# A minibinder against an AsnC family regulator

The binder covers a surface of a bacterial AsnC family transcriptional regulator made of a helix, a neighbouring strand and the loop between them. All structures and binding outcomes here are computational estimates, and none has been measured.

Target sequence: MDDSVCHIDDIDRSILRKLQLDARASYLEIARELGVSGGTIHARLVRMRDEGLVVGSRLVLDPARLGYSVVAFIGLKLVKAHDCGGLMNKLATIPEVLNVHYTTGAYSLFIKIMARTMKDLHALLFDRLQGFDEIQSTETFIVLDTSLDRDIAP

Starting binder sequence: GKLTKKERILLEALEFVELFAEHVEKYGLKIIARFPISDDDSDESFSFSDDKEEVEENLKKVRKLIEKFKKKA

Folding the sequences together gives this model.
């Protein structure tokens, strides 16, 4: 447990914050702002990558600009509450499914989806989910607004 | 009328639930599906199953709410 936690200092935090805002930021400029060498930035990032703290980078997209106008969470009660592995694999094949969580509480799985239209949400529910024998019931929470969506701070 | 952005999404959600209910009336439903819809004035949860009376009752409720928002629009 403790050996899986990465320990970082204030220089590491500053590097991560800058790169979380812009993953293409210049290492030399970061070094100048922090008062360290470019080699120090490189060495810190290599260590943080080797330790598994820095996993990668990706482009951040605005889904609405791609026509994704529907965001929903779906709670799934399973016929057998503890038998979710096969269903998780099936859900992973559905592009509209963005997160799958095995949770405590009223649902066995809590998932996040995005669809382009309500018609596509209808198709997801009737044409895809209705065919999964593992599911006892669904509850669909349509998102009215996402007021905050951010990464965890280092 | 004028609907807020959230009210427009609520109306779209209700129209989707109406379509869902009409599909259930026509083709049935294997897996129970629930749609909680709430605003400041009400908490409604629409549940659909192979119970035709439940589907009819919820369809009437959804249509009543749709009319409420359309009158405001």
């Amino acid at each position: 447990m403790d050996d899986s936690v990465c320990h970082i200092d204030d220089i590491d935090r500053s590097i991560l914050r800058k790169l979380q805002l812009d993953a293409r930021a210049s290492y030399l400029e970061i070094a100048r702002e922090l008062g360290v060498s470019g080699g120090t930035i490189h060495a810190r990032l290599v260590r943080m990558r080797d330790e598994g703290l820095v996993v990668g980078s990706r482009l951040v997209l605005d889904p609405a600009r791609l026509g994704y106008s529907v965001v929903a969470f779906i709670g799934l009660k399973l016929v057998k509450a503890h038998d979710c592995g096969g269903l998780m694999n099936k859900l992973a094949t559905i592009p509209e499914v963005l997160n799958v969580h095995y949770t405590t509480g009223a649902y066995s799985l809590f998932i996040k989806i995005m669809a382009r239209t309500m018609k596509d949400l209808h198709a997801l529910l009737f044409d895809r989910l209705q065919g999964f024998d593992e599911i006892q019931s669904t509850e669909t929470f349509i998102v009215l607004d996402t007021s905050l969506d951010r990464d965890i701070a280092p | 009328g004028k609907l807020t952005k959230k009210e427009r999404i609520l109306l779209e959600a209700l129209e989707f639930v109406e379509l869902f209910a009409e599909h259930v009336e026509k083709y049935g439903l294997k897996i129970i599906a629930r749609f909680p819809i709430s605003d400041d004035d009400s908490d409604e949860s629409f549940s659909f199953s192979d119970d035709k009376e439940e589907v009819e009752e919820n369809l009437k409720k959804v249509r009543k709410l749709i009319e409420k928002f359309k009158k405001k629009a």

The binder has 73 residues, so any higher residue number belongs to the target. Each mutant is made from, and compared with, the best design so far, called the template.

## The binder's loop and helices

Binder Ile31, in the loop, rests on target Gln130, Ile135 and Ser137, and its backbone hydrogen-bonds to Gln130. Does I31V bring about stronger predicted binding than the template's?

No; predicted binding is about the same, and the template stays. Valine keeps all these contacts, so isoleucine's extra carbon seems dispensable.

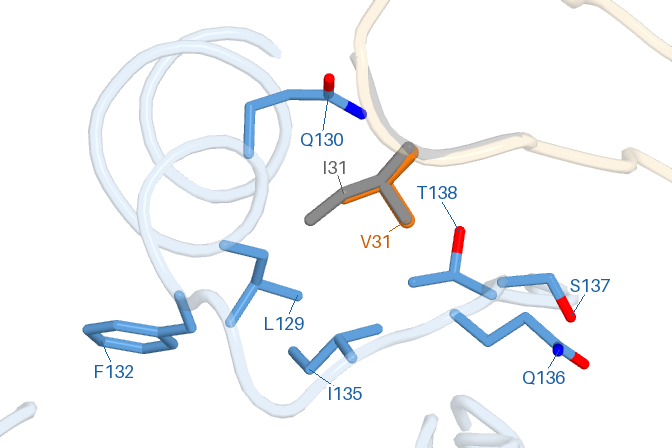
I31V beside target Gln130, Ile135 and Ser137, with the old side chain gray, the new one orange and target residues blue. In every panel, a dashed line is a polar contact in that particular model; the text counts only contacts that most of the models share.

Binder Phe16, on the first helix, lies against target Met118, Leu121, His122, Leu125 and Ile142. Is predicted binding worse or better with F16E?

Far worse, and the mutant cannot be placed reliably on the target. Burying a carboxylate in this largely hydrophobic pocket probably costs too much, since it must give up its surrounding water.

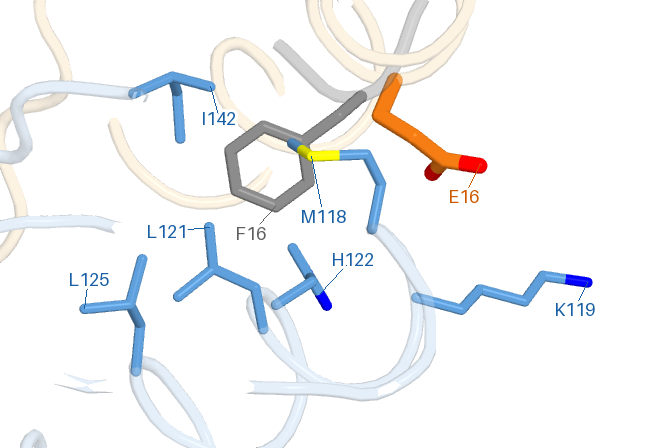
F16E among target Met118, Leu121, His122, Leu125 and Ile142.

Binder Ile32 touches target Ser137 and shares a backbone hydrogen bond with Thr138. What does I32P do to predicted binding?

It strengthens it, and this mutant becomes the template. The backbone bond survives while the Ser137 contact goes, so contacts do not explain the gain. Proline may stiffen the loop in a shape suited to the target's strand.

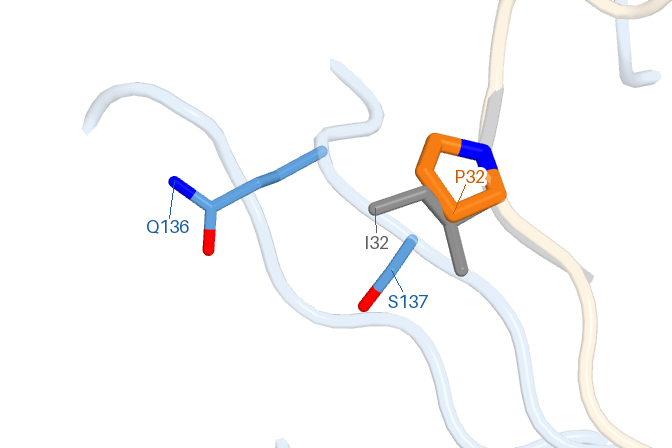
I32P next to target Gln136 and Ser137.

Binder Phe16 fills its pocket, Pro32 bonds to target Thr138, and Pro36 rests on Glu139 and Phe141. Does F16H/P32S/P36R improve on the template in the model?

No, predicted binding weakens sharply. Ser32 keeps the backbone bond, and Arg36, still on Phe141, gains a salt bridge to Glu139 and a backbone bond to Thr140. But His16 reaches only Met118 and His122, while binder Leu19 loses His122 and Phe20 loses Leu125. A poorly filled pocket is a plausible cause, though both prolines are also gone.

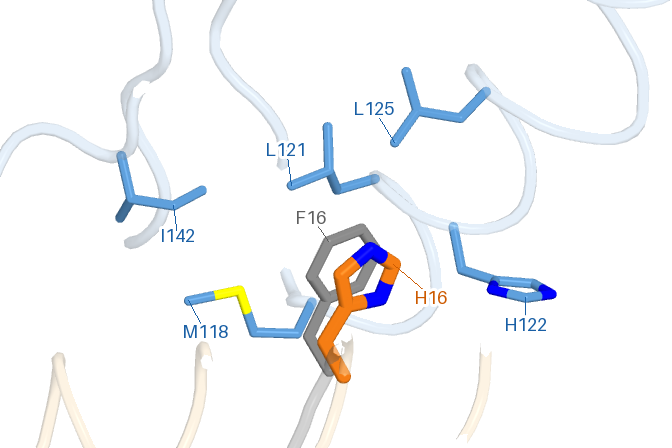
F16H with target Met118, Leu121, His122, Leu125 and Ile142.

Binder Lys60, on the second helix, has no lasting contact with the target. Is computed binding worse or better with K60R?

Neither, and the template stays. Arginine keeps the positive charge and likewise makes no stable contact.

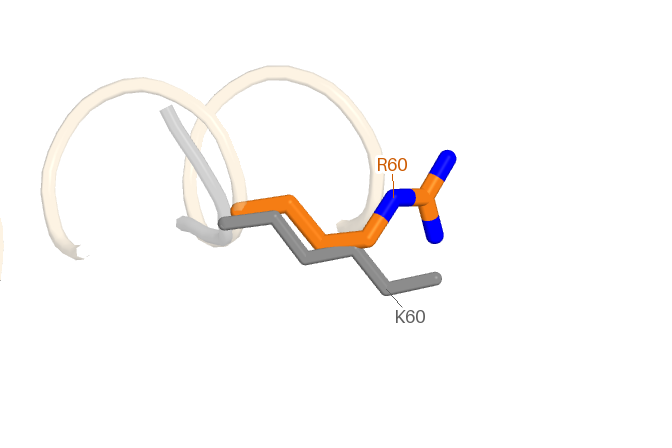
K60R, with no target residue near enough to be drawn.

Binder Ala13 touches target Ile142, Phe16 occupies the pocket, and Lys30 has a backbone bond to Gln130 and a salt bridge to Asp133. What does A13Y/F16R/K30L do to predicted binding?

It weakens it greatly, leaving no dependable model of the complex. Tyrosine may crowd Ile142, arginine brings charge to a greasy pocket, and leucine cannot form a salt bridge. Any of these could contribute.

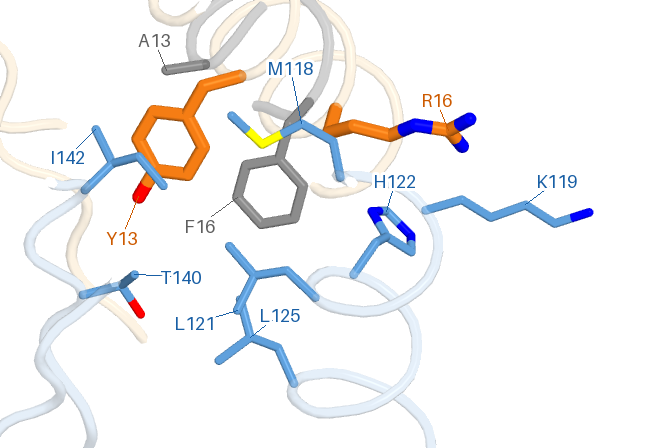
F16R and A13Y near target Met118, Leu121, Leu125 and Ile142.

## The helix face against the target's helix

Binder Ile9 touches target Leu144, Phe20 covers His122, Leu125 and Phe126, and Val24 meets Phe126. Does I9T/F20Q/V24A give stronger predicted binding than the template?

No, predicted binding weakens. Thr9 still touches Leu144. Gln20 stays on His122 and Phe126 and hydrogen-bonds to the histidine, but loses Leu125, while Ala24 only grazes Phe126. The new bond probably fails to repay the lost hydrophobic cover, although the mutations' effects cannot be separated.

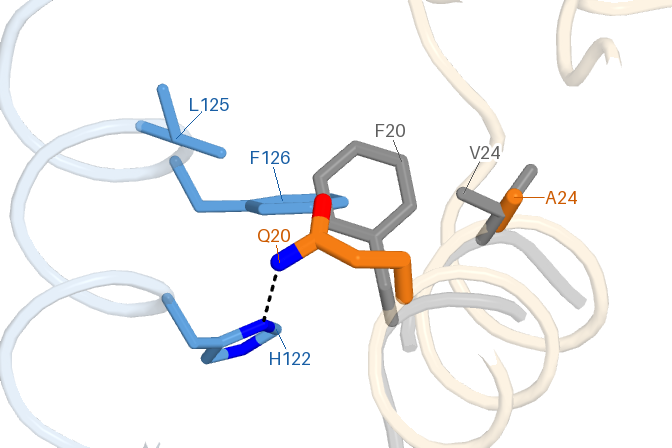
F20Q and V24A facing target His122, Leu125 and Phe126.

Binder Phe16 sits in the pocket, His23 hydrogen-bonds to target His122 and leans on it and Phe126, and Ser38 has no regular partner. Is predicted binding worse or better with F16M/H23R/S38Q?

Better, and all three mutations enter the template. Met16 keeps the pocket contacts except Ile142. Arg23 still lies on His122 and Phe126, trading the hydrogen bond for a salt bridge to Asp127. Gln38 finds no partner, and binder Leu29 leaves Phe126. The pocket fit and the salt bridge are both candidates for the gain.

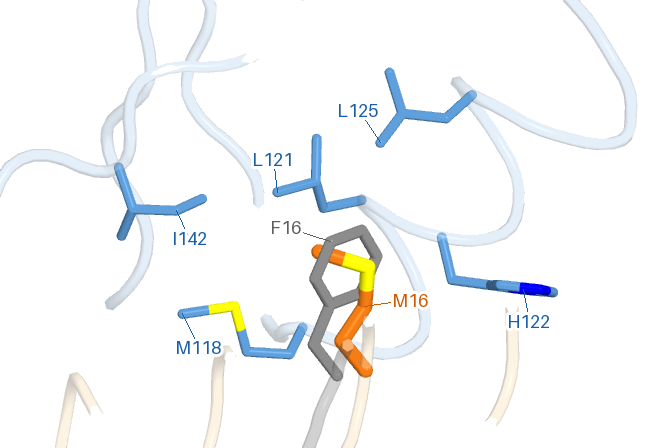
F16M among target Met118, Leu121, His122, Leu125 and Ile142.

Binder Met16 now contacts target Met118, Leu121, His122 and Leu125. What does the reversal M16F do to computed binding?

It weakens it, so methionine stays and earns some credit of its own. Phenylalanine touches the same residues, but binder Phe20 loses Leu125 as Leu29 regains Phe126. Flexible methionine may let the neighbouring side chains settle better than a rigid ring does.

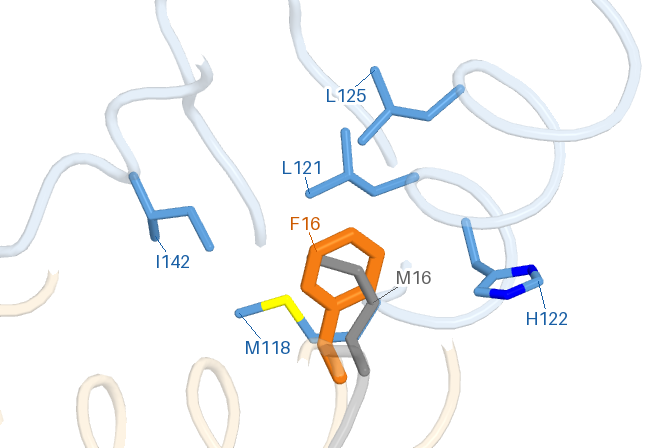
M16F among target Met118, Leu121, His122 and Leu125.

Binder Arg23 lies across target His122 and Phe126 and pairs with Asp127. Does R23I strengthen predicted binding over the template?

No, it weakens it. Isoleucine keeps only Phe126. Binder Leu29 regains Phe126, but Met16 and Phe20 both lose Leu125. The missing salt bridge may matter, and so may the way a short, branched side chain reseats the helix.

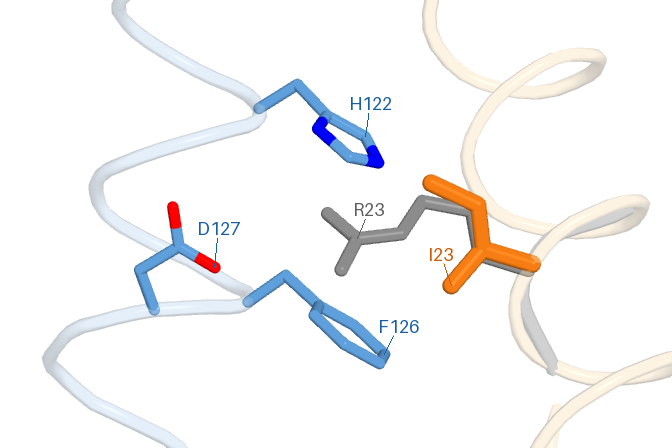
R23I opposite target His122, Phe126 and Asp127.

In this template, binder Val24 only brushes target Phe126. Is predicted binding worse or better with V24I?

Neither; it is essentially unchanged, and valine stays. Isoleucine makes equally faint contact, suggesting that this position is peripheral.

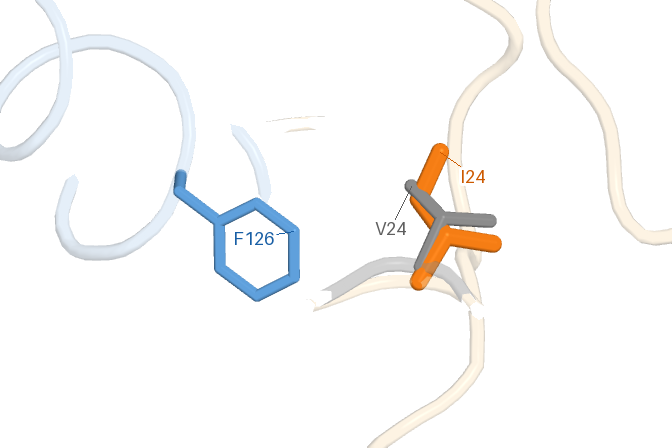
V24I near target Phe126.

## The loop and its flanking helix and strand

Binder Gly28 skims target Phe126, Leu29 rests on Gln130, and Pro36 lies on Glu139 and Phe141. What does G28N/L29M/P36A do to predicted binding?

It weakens it greatly. Asn28 has no stable contact and Met29 keeps Gln130. Ala36 keeps Phe141 and gains a backbone bond to Thr140, but loses Glu139. These modest shifts hardly explain so large a drop; replacing glycine and proline may disturb the binder's backbone shape.

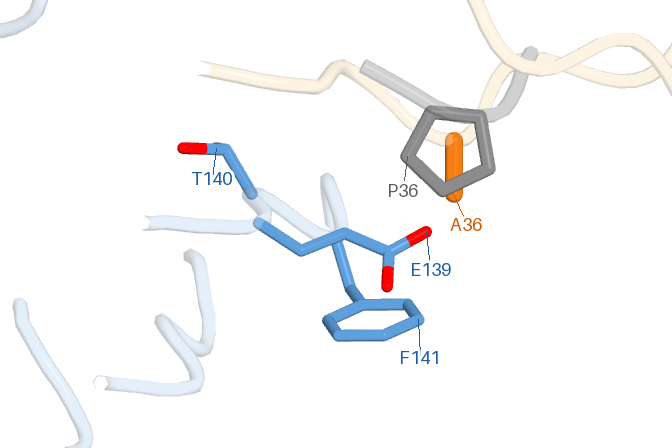
P36A beside target Glu139, Thr140 and Phe141.

Binder Leu29 sits against target Gln130. Does L29Y bring stronger predicted binding than the template's?

No, predicted binding falls. Tyrosine scarcely reaches Gln130, and binder Lys30 now leans on that residue and loses its salt bridge to Asp133. The bulky ring probably displaces the loop.

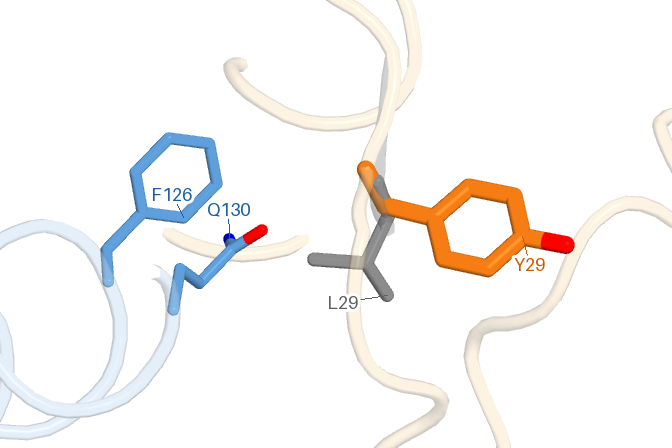
L29Y near target Phe126 and Gln130.

Binder Phe20 covers target His122, Leu125 and Phe126. Is modelled binding worse or better with F20Y?

Neither, so phenylalanine stays. Tyrosine preserves the packing and adds a hydrogen bond to Gln130. The ring seems to do the work, with the new bond perhaps only replacing bonds to water.

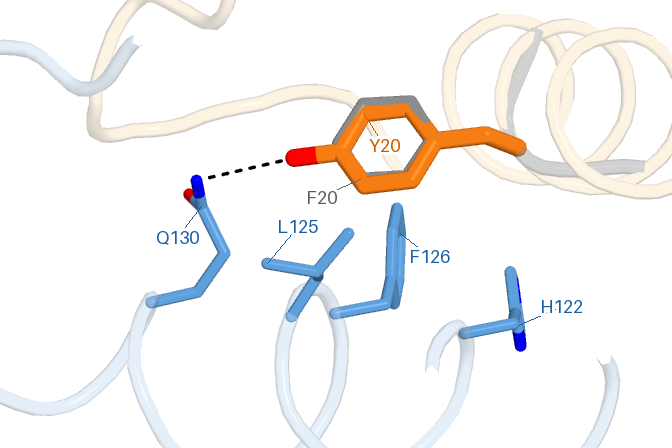
F20Y with target His122, Leu125, Phe126 and Gln130.

Binder Ile9 touches target Leu144, Arg23 meets His122, Phe126 and Asp127, and Ile31 rests on Gln130, Ile135 and Ser137. What does I9T/R23M/I31F do to predicted binding?

Nothing notable; it holds steady, and the template is kept. Thr9 retains Leu144, while Met23 touches only Phe126. Phe31 keeps the old contacts and adds Leu129, Gln136 and Thr138. Binder Lys30 also packs against Asp133, and Pro32 against Ser137. The broader loop contact may offset the lost Asp127 salt bridge, which is evidently not indispensable.

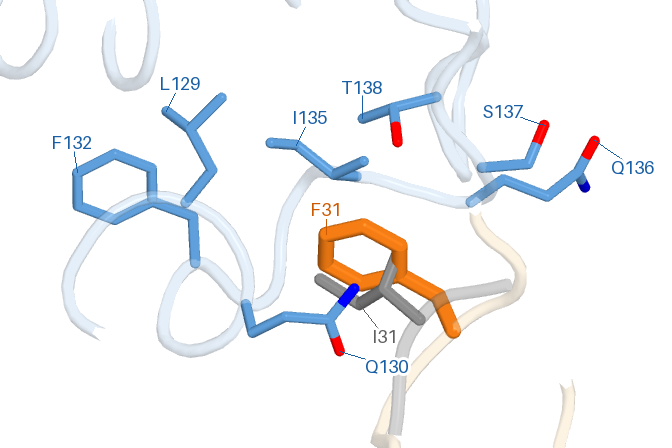
I31F among target Leu129, Gln130, Ile135, Gln136, Ser137 and Thr138.

Binder Glu12 touches target Met118, Lys30 bonds to Gln130 and Asp133, and Pro32 bonds to Thr138. Does E12D/K30P/P32K improve predicted binding over the template?

No, it is far weaker, and the mutant's placement is uncertain. Proline at 30 has neither a backbone NH nor a charge, Lys32 gives up the favored proline, and Asp12 has less reach. A disrupted loop is a likely but unproven cause.

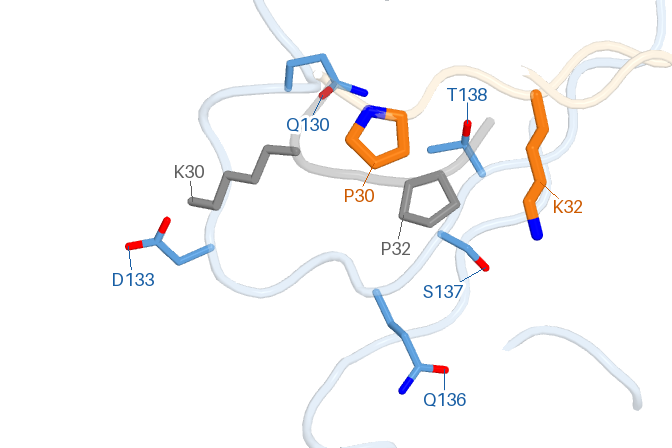
P32K and K30P, laid onto the earlier design's pose, near target Gln130, Asp133, Ser137 and Thr138.

Binder Leu19 touches target His122, Phe20 covers His122, Leu125 and Phe126, and Ile31 lies on Gln130, Ile135 and Ser137. Is predicted binding worse or better with L19Q/F20K/I31R?

Far worse, with no trustworthy bound arrangement. Three hydrophobic side chains become polar or charged together, probably stripping nonpolar contact from both helix and loop.

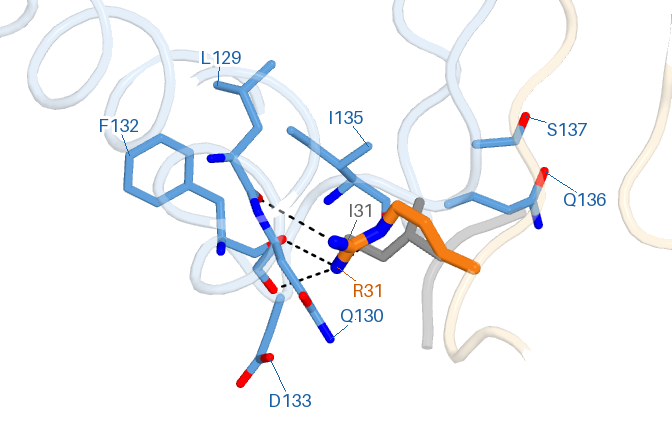
I31R near target Leu129, Gln130, Asp133 and Ile135.

## The whole interface

The best design carries F16M/H23R/I32P/S38Q and is predicted to bind far better than the starting binder, with a confidently modelled interface.

Final binder sequence: GKLTKKERILLEALEMVELFAERVEKYGLKIPARFPIQDDDSDESFSFSDDKEEVEENLKKVRKLIEKFKKKA

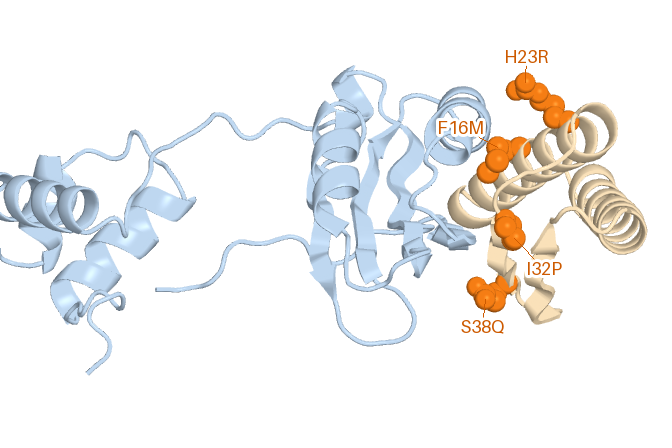
The final complex, with the target pale blue, the binder pale orange and side chains that differ from the start as orange spheres.

The predictions favor a hydrophobic helix face against the target's helix. Binder position 16 wants a nonpolar side chain among Met118, Leu121, His122 and Leu125, with methionine preferred to phenylalanine. Position 20 suits either phenylalanine or tyrosine. At 23, arginine reaching Asp127 beats isoleucine, though methionine is tolerated alongside other changes. Binder Ile9, Leu10 and Ala13 extend this face to target Leu144 and Ile142.

In the loop, the predictions favor leucine over tyrosine at 29, a hydrophobic residue at 31 and proline at 32. The best design also keeps Lys30 paired with target Asp133, and backbone bonds from the loop and Arg34 to Gln130, Thr138 and Thr140, with Phe35 and Pro36 packed along the target's strand.

Above all, the predictions argue against charge at position 16. Mutants with polar residues replacing Phe20, or without Lys30 or Pro36, also fare poorly, though always in combination with other mutations. Conservative swaps at 24 and 60 offer no predicted gain, and an added hydrogen bond or salt bridge does not by itself guarantee one.